How do you grip a surface where greasy and charged side chains sit side by side? This largely helical site, on a DsrE/DsrF-like family protein from Psittacicella, mixes hydrocarbon that benefits from burial with polar groups that are costly to take out of water.

The target's sequence is MKLFIFRHSALSFQIQENLLRLEVYIQSLIASGQEPKEKVLVFVENLALPLVINQNVLEFSHQVRLVALKFQELIRKYNIEMICCSRSLLEWGYATEWVVLPEDKIGVHDLFNSEKYNIEQIFV

The starting minibinder, 63 residues long, is SEEKEELLEMLKELLVVFKERLQALMEEQAAGEGVSPEIEQVIKNIDTILDMISEVREELEQQ

Predicted starting complex, target first:
Amino acid sequence: MKLFIFRHSALSFQIQENLLRLEVYIQSLIASGQEPKEKVLVFVENLALPLVINQNVLEFSHQVRLVALKFQELIRKYNIEMICCSRSLLEWGYATEWVVLPEDKIGVHDLFNSEKYNIEQIFV
Amino acid sequence: SEEKEELLEMLKELLVVFKERLQALMEEQAAGEGVSPEIEQVIKNIDTILDMISEVREELEQQ
């Protein structure tokens, strides 16, 4: 699997670049007849937390909202597994019930020592 | 370095061009206008540009 870590601000170029790399990797998987669900893992932390917040619950700037909605649509469309860092939520003051993920996807996970995930490459 | 910063900005502009081209090609495919062989090449170009951006950014951090 490839792990995409989103930790920069939704307004940063790094987030735009990482999102684009995710998008084109998904398209390359589809073109080769592979399932994105089986090849992609997403982890969200720190300044990228607005990307996983229910946009009907908190109001962010227009640009942040556009990025978050595009991100959430991509995840939903291809059934991508996404994990949100619970420590980051606490540090930044976000409630777990505002996150668009079930509670078992919100936590402090050791993605590299999990037998469930075979991480071969990381994008940040 | 000013040269590397200019290269980084040029790469970001080029990335926008290919991103827009990919979007247009994907819309044509969804509309049933056929599958364009250009899509695979545009994806490869985007990956190359992203790799170049990463390399230039790392070099700038060393300065």

All structures and binding effects here are computed, and only experiments could confirm them. Each trial mutates the best binder so far, called the template.

We begin with L50E in the binder's second helix. L50 rests against target E17 and R21, with a backbone hydrogen bond to the latter. Does L50E confer improved recognition of the target? No, predicted recognition worsens greatly, and no reliable binding arrangement emerges. Glutamate probably sacrifices nonpolar packing while bringing a like charge toward target E17.

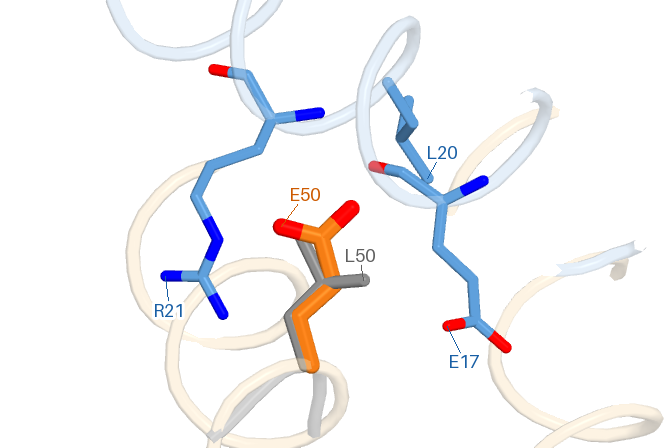
L50E beside target E17, L20 and R21, with the old side chain gray, the new one orange and target residues blue. Throughout, dashed lines are the polar contacts of just the one model drawn; the discussion ignores those that don't recur across predictions.

In the binder's first helix, K12 lies against target F13. Gain, loss or no change from K12E? A large predicted loss, leaving the binder's placement uncertain. Lysine's long hydrocarbon stem may suit the aromatic ring better than a shorter, acidic side chain does.

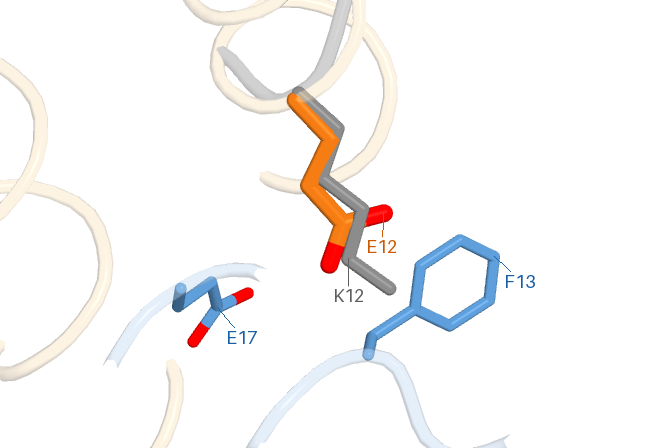
K12E with target F13 and E17.

R57Q replaces a second-helix arginine that forms a salt bridge with target E17. Is this variant affinity-enhancing, affinity-reducing or neutral? Strongly affinity-reducing, in the prediction, with no dependable complex. Glutamine can form hydrogen bonds but lacks the positive charge that seems to matter here.

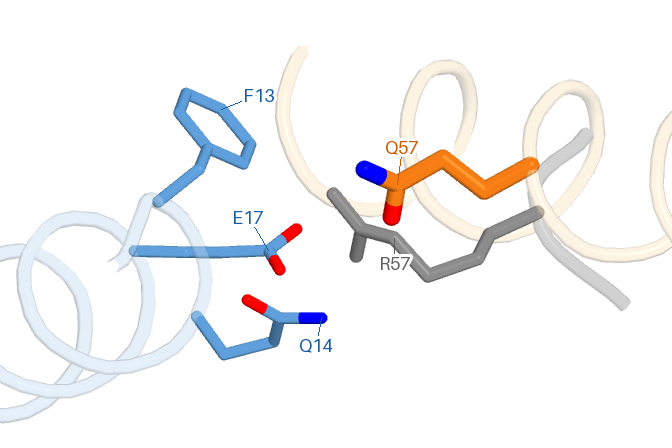
R57Q with target F13, Q14 and E17.

K12I, K19Q and M26Q arrive together on the first helix. K12 meets target F13, K19 touches target L20 near the like charge of target K70, and M26 grazes target Q27. Does the trio reduce affinity? Yes, computed affinity falls sharply, and the docking becomes unclear. No single mutation can be assigned the blame.

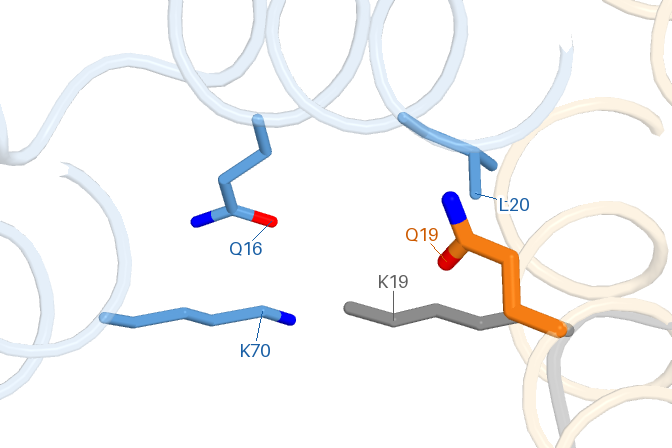
K19Q with target Q16, L20 and K70.

Now consider L22Y, L50E and S54E. L22 brushes target V24, L50 leans on target E17 and R21, and S54 just reaches that arginine. What does this set do to affinity? It greatly reduces predicted affinity, with no trustworthy fit. L50E was damaging enough alone, and its companions do not rescue it.

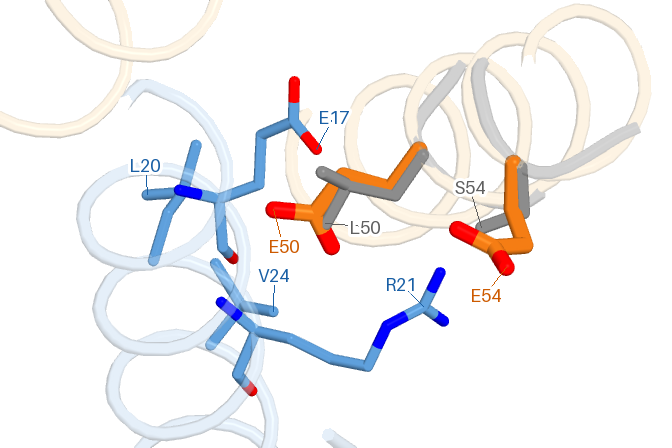
L50E and S54E with target E17, L20, R21 and V24.

L22V, I53V and S54W alter residues that only skim target V24, E17 and R21, respectively. Verdict on the combination? Highly detrimental to modelled binding, with no clear placement. Tryptophan may crowd the interface, or the smaller valines may loosen the binder's own packing, but the trial cannot separate these possibilities.

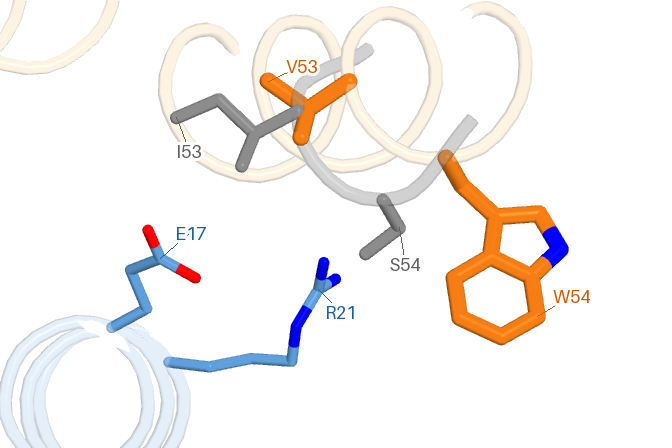
S54W and I53V with target E17 and R21.

I43, on the second helix, presses against target V24, Q27 and S28. Does I43A improve recognition? Yes, predicted recognition improves, and this variant becomes the template. Alanine only grazes target V24 and S28, but binder M26 now settles against target Q27, and binder S36 and I39 reach target A31. Binder K19 also no longer sits close to target K70. Removing bulk plausibly lets the neighboring surfaces fit together better.

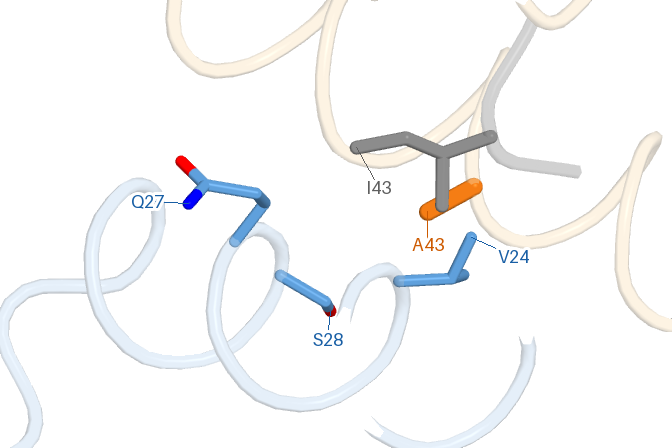
I43A with target V24, Q27 and S28.

M26F puts an aromatic ring where methionine now meets target Q27. Gain, loss or no change? A predicted loss. F26 touches target Q27 and I30, and binder L22 engages target V24, but binder S36 leaves target A31. The rigid ring may shift the binder in a way that its added contacts cannot repay.

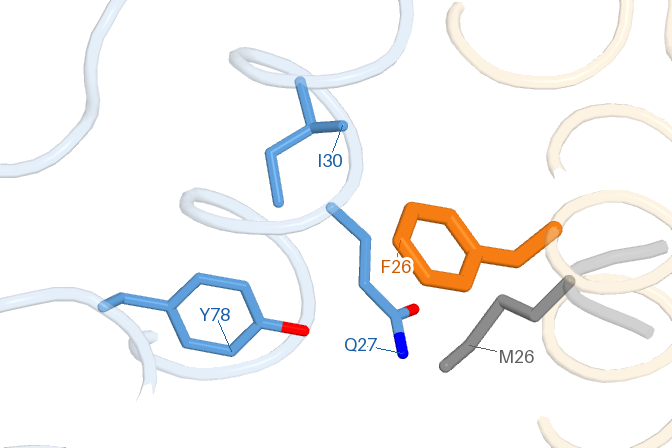
M26F with target Q27, I30 and Y78.

E40R, A43F and L50I all fall on the second helix. E40 lightly touches target S28, A31 and S32, A43 skims target V24 and S28, and L50 nestles among target E17, L20 and R21. Would you class the variant as affinity-enhancing, affinity-reducing or neutral? It is predicted to be severely affinity-reducing, without a settled complex. Crowding by phenylalanine would fit the benefit of alanine at 43, though either other mutation could contribute.

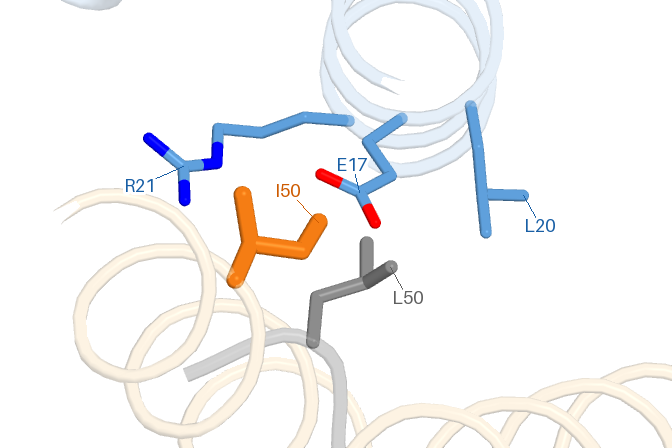
L50I with target E17, L20 and R21.

M26E makes the methionine lying against target Q27 an acid. Does it reduce affinity? Yes, expected affinity drops steeply, and the binder finds no convincing position. A carboxylate is costly to strip of water, so it is probably a poor substitute for flexible, nonpolar methionine.

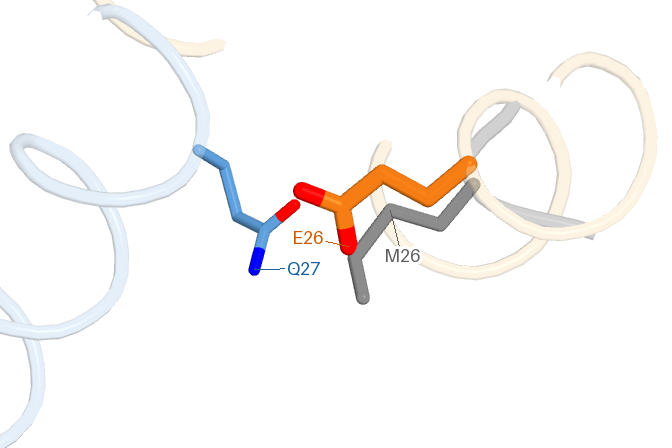
M26E with target Q27.

In this template, R57 lies against target F13 as well as pairing with target E17. A basic question: what does R57L do to affinity? It lowers predicted affinity drastically, leaving the interface unresolved. Leucine could offer the ring a greasy surface, but that apparently cannot replace the salt bridge.

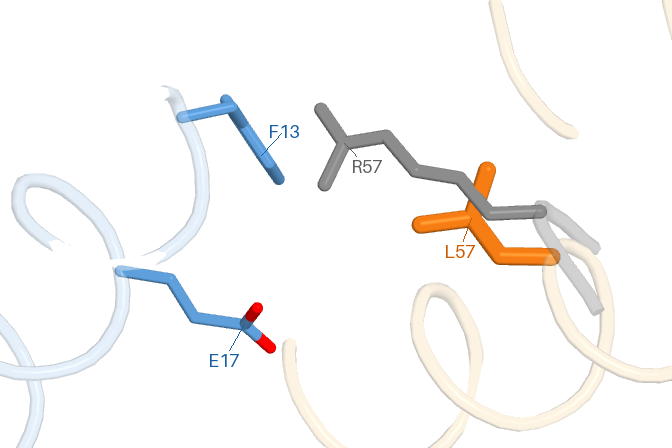
R57L with target F13 and E17.

R57A trims the same partner of target F13 and E17 to a methyl group. Verdict? Very detrimental to computed binding, again without a reliable arrangement. Alanine supplies neither reach nor charge, and both probably count.

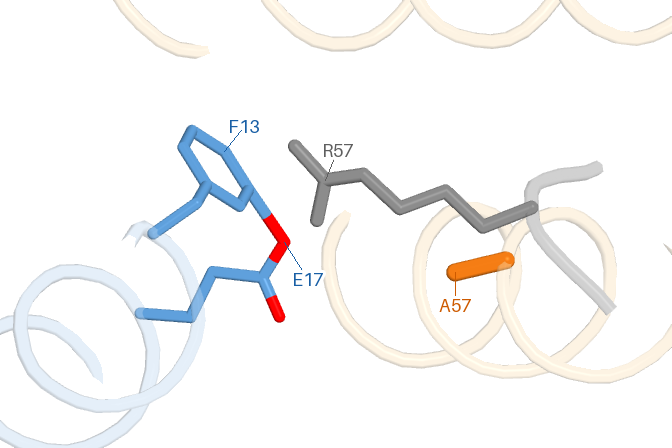
R57A with target F13 and E17.

Take L7A, M26I and A43I together. L7 has no stable target contact, M26 meets target Q27, and A43 brushes target V24 and S28. Do they improve recognition? No, modelled recognition worsens. A7 still lacks a steady partner, I26 keeps target Q27, and I43 regains target V24, Q27 and S28. However, binder S36 and I39 lose target A31, and binder D47 loses its salt bridge to target R21. This resembles I43A in reverse, although the mutations are not tested separately.

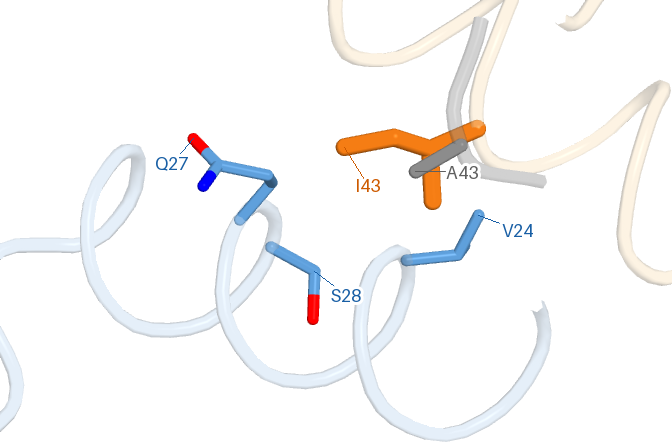
A43I with target V24, Q27 and S28.

E40I replaces the glutamate making glancing contact with target S28, A31 and S32. Gain, loss or no change? A predicted gain, so E40I joins I43A in the template. Isoleucine sits against target A31, which also gains binder V35 while losing binder S36. The target's small methyl group likely suits a hydrocarbon neighbor better than a charged one.

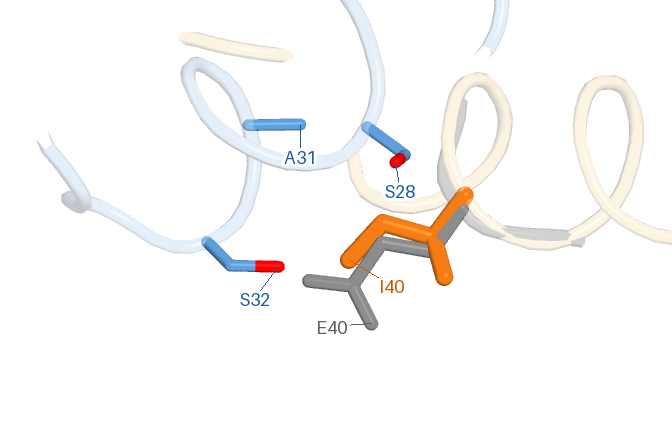
E40I with target S28, A31 and S32.

R57D reverses the charge of the residue touching target F13 and bridging to target E17. Affinity-enhancing, affinity-reducing or neutral? Heavily affinity-reducing by prediction, with no credible docking. Aspartate probably repels target E17, though the uncharged replacements suggest that losing arginine is harmful enough.

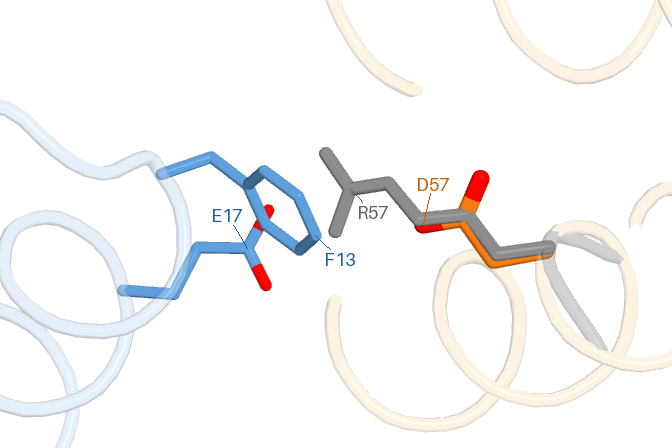
R57D with target F13 and E17.

S36, near the start of the second helix, scarcely reaches target A31. Does S36R reduce affinity? No, predicted affinity increases, and the template takes on S36R. Arginine lies against target A31, while binder V35 loses that contact. The longer side chain may cover the end of the target helix more effectively.

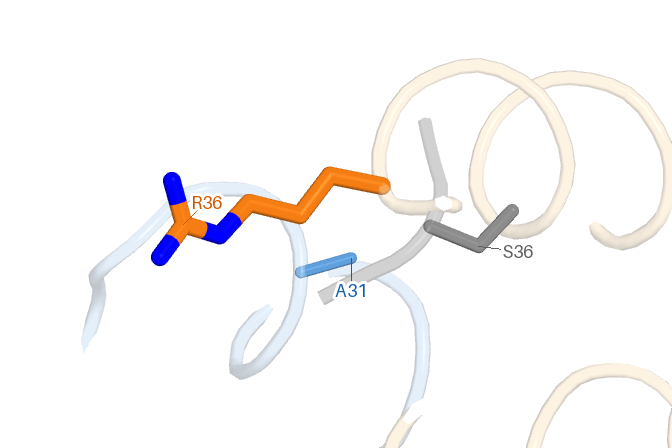
S36R with target A31.

K19T, N45E and D47L span both helices. K19 contacts target L20, N45 has no consistent target partner, and D47 forms a salt bridge with target R21. What do they do to affinity? They raise it in the prediction, and all three are kept. T19 retains target L20, E45 makes no steady contact, and L47 fits against target R21, V24 and Y25.

Elsewhere, binder L22 engages target V24, binder A43 meets target S28, and binder S54 hydrogen-bonds to target R21. Binder I39 gives up target Q27, and binder I46 gives up target L20. Leucine's packing and the new hydrogen bond may outweigh the lost salt bridge, but the credit belongs to the set.

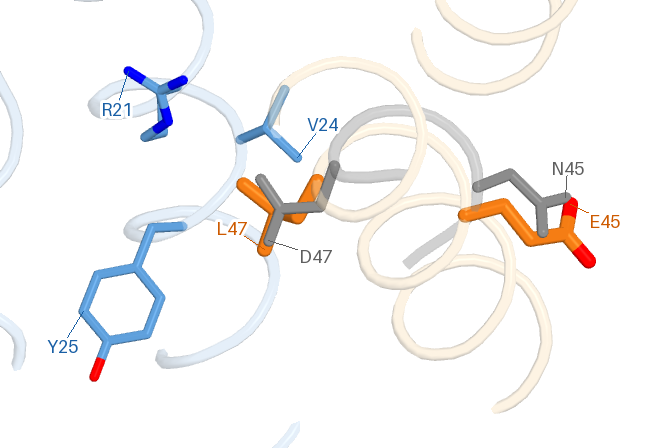
D47L and N45E with target R21, V24 and Y25.

That variant is the best overall, carrying K19T, S36R, E40I, I43A, N45E and D47L. It is predicted to bind far better than the starting design, through a confidently modelled interface.

Its sequence is SEEKEELLEMLKELLVVFTERLQALMEEQAAGEGVRPEIIQVAKEILTILDMISEVREELEQQ

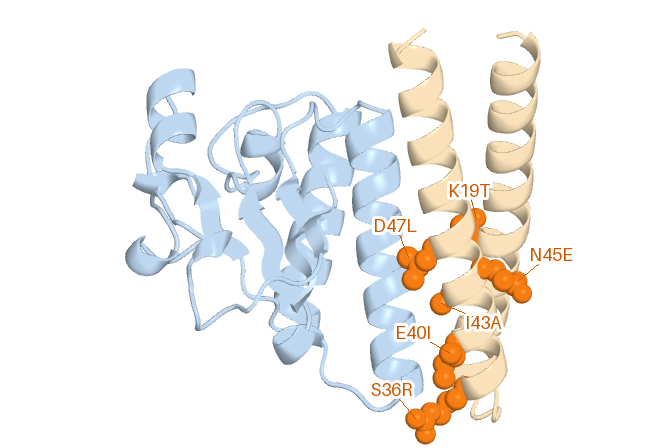
The final complex, with the target pale blue, the binder pale orange and side chains that differ from the start as orange spheres.

So what does this target want? The predictions favor arginine at binder position 57, pairing with target E17 and lying against target F13. In the middle, they favor leucines at 47 and 50 against the stretch from target E17 to Y25, with binder S54 offering target R21 a hydrogen bond. Binder L15 and T19 cover target L20, while binder L22 and I46 cover target V24.

Farther along, they favor flexible methionine at 26 beside target Q27, small alanine at 43 opposite target S28, and nonpolar isoleucines at 39 and 40 around target A31, whose backbone accepts a hydrogen bond from binder R36. They argue against replacing binder R57, placing acids at 12, 26 or 50, putting an aromatic ring at 26, or restoring bulk at 43.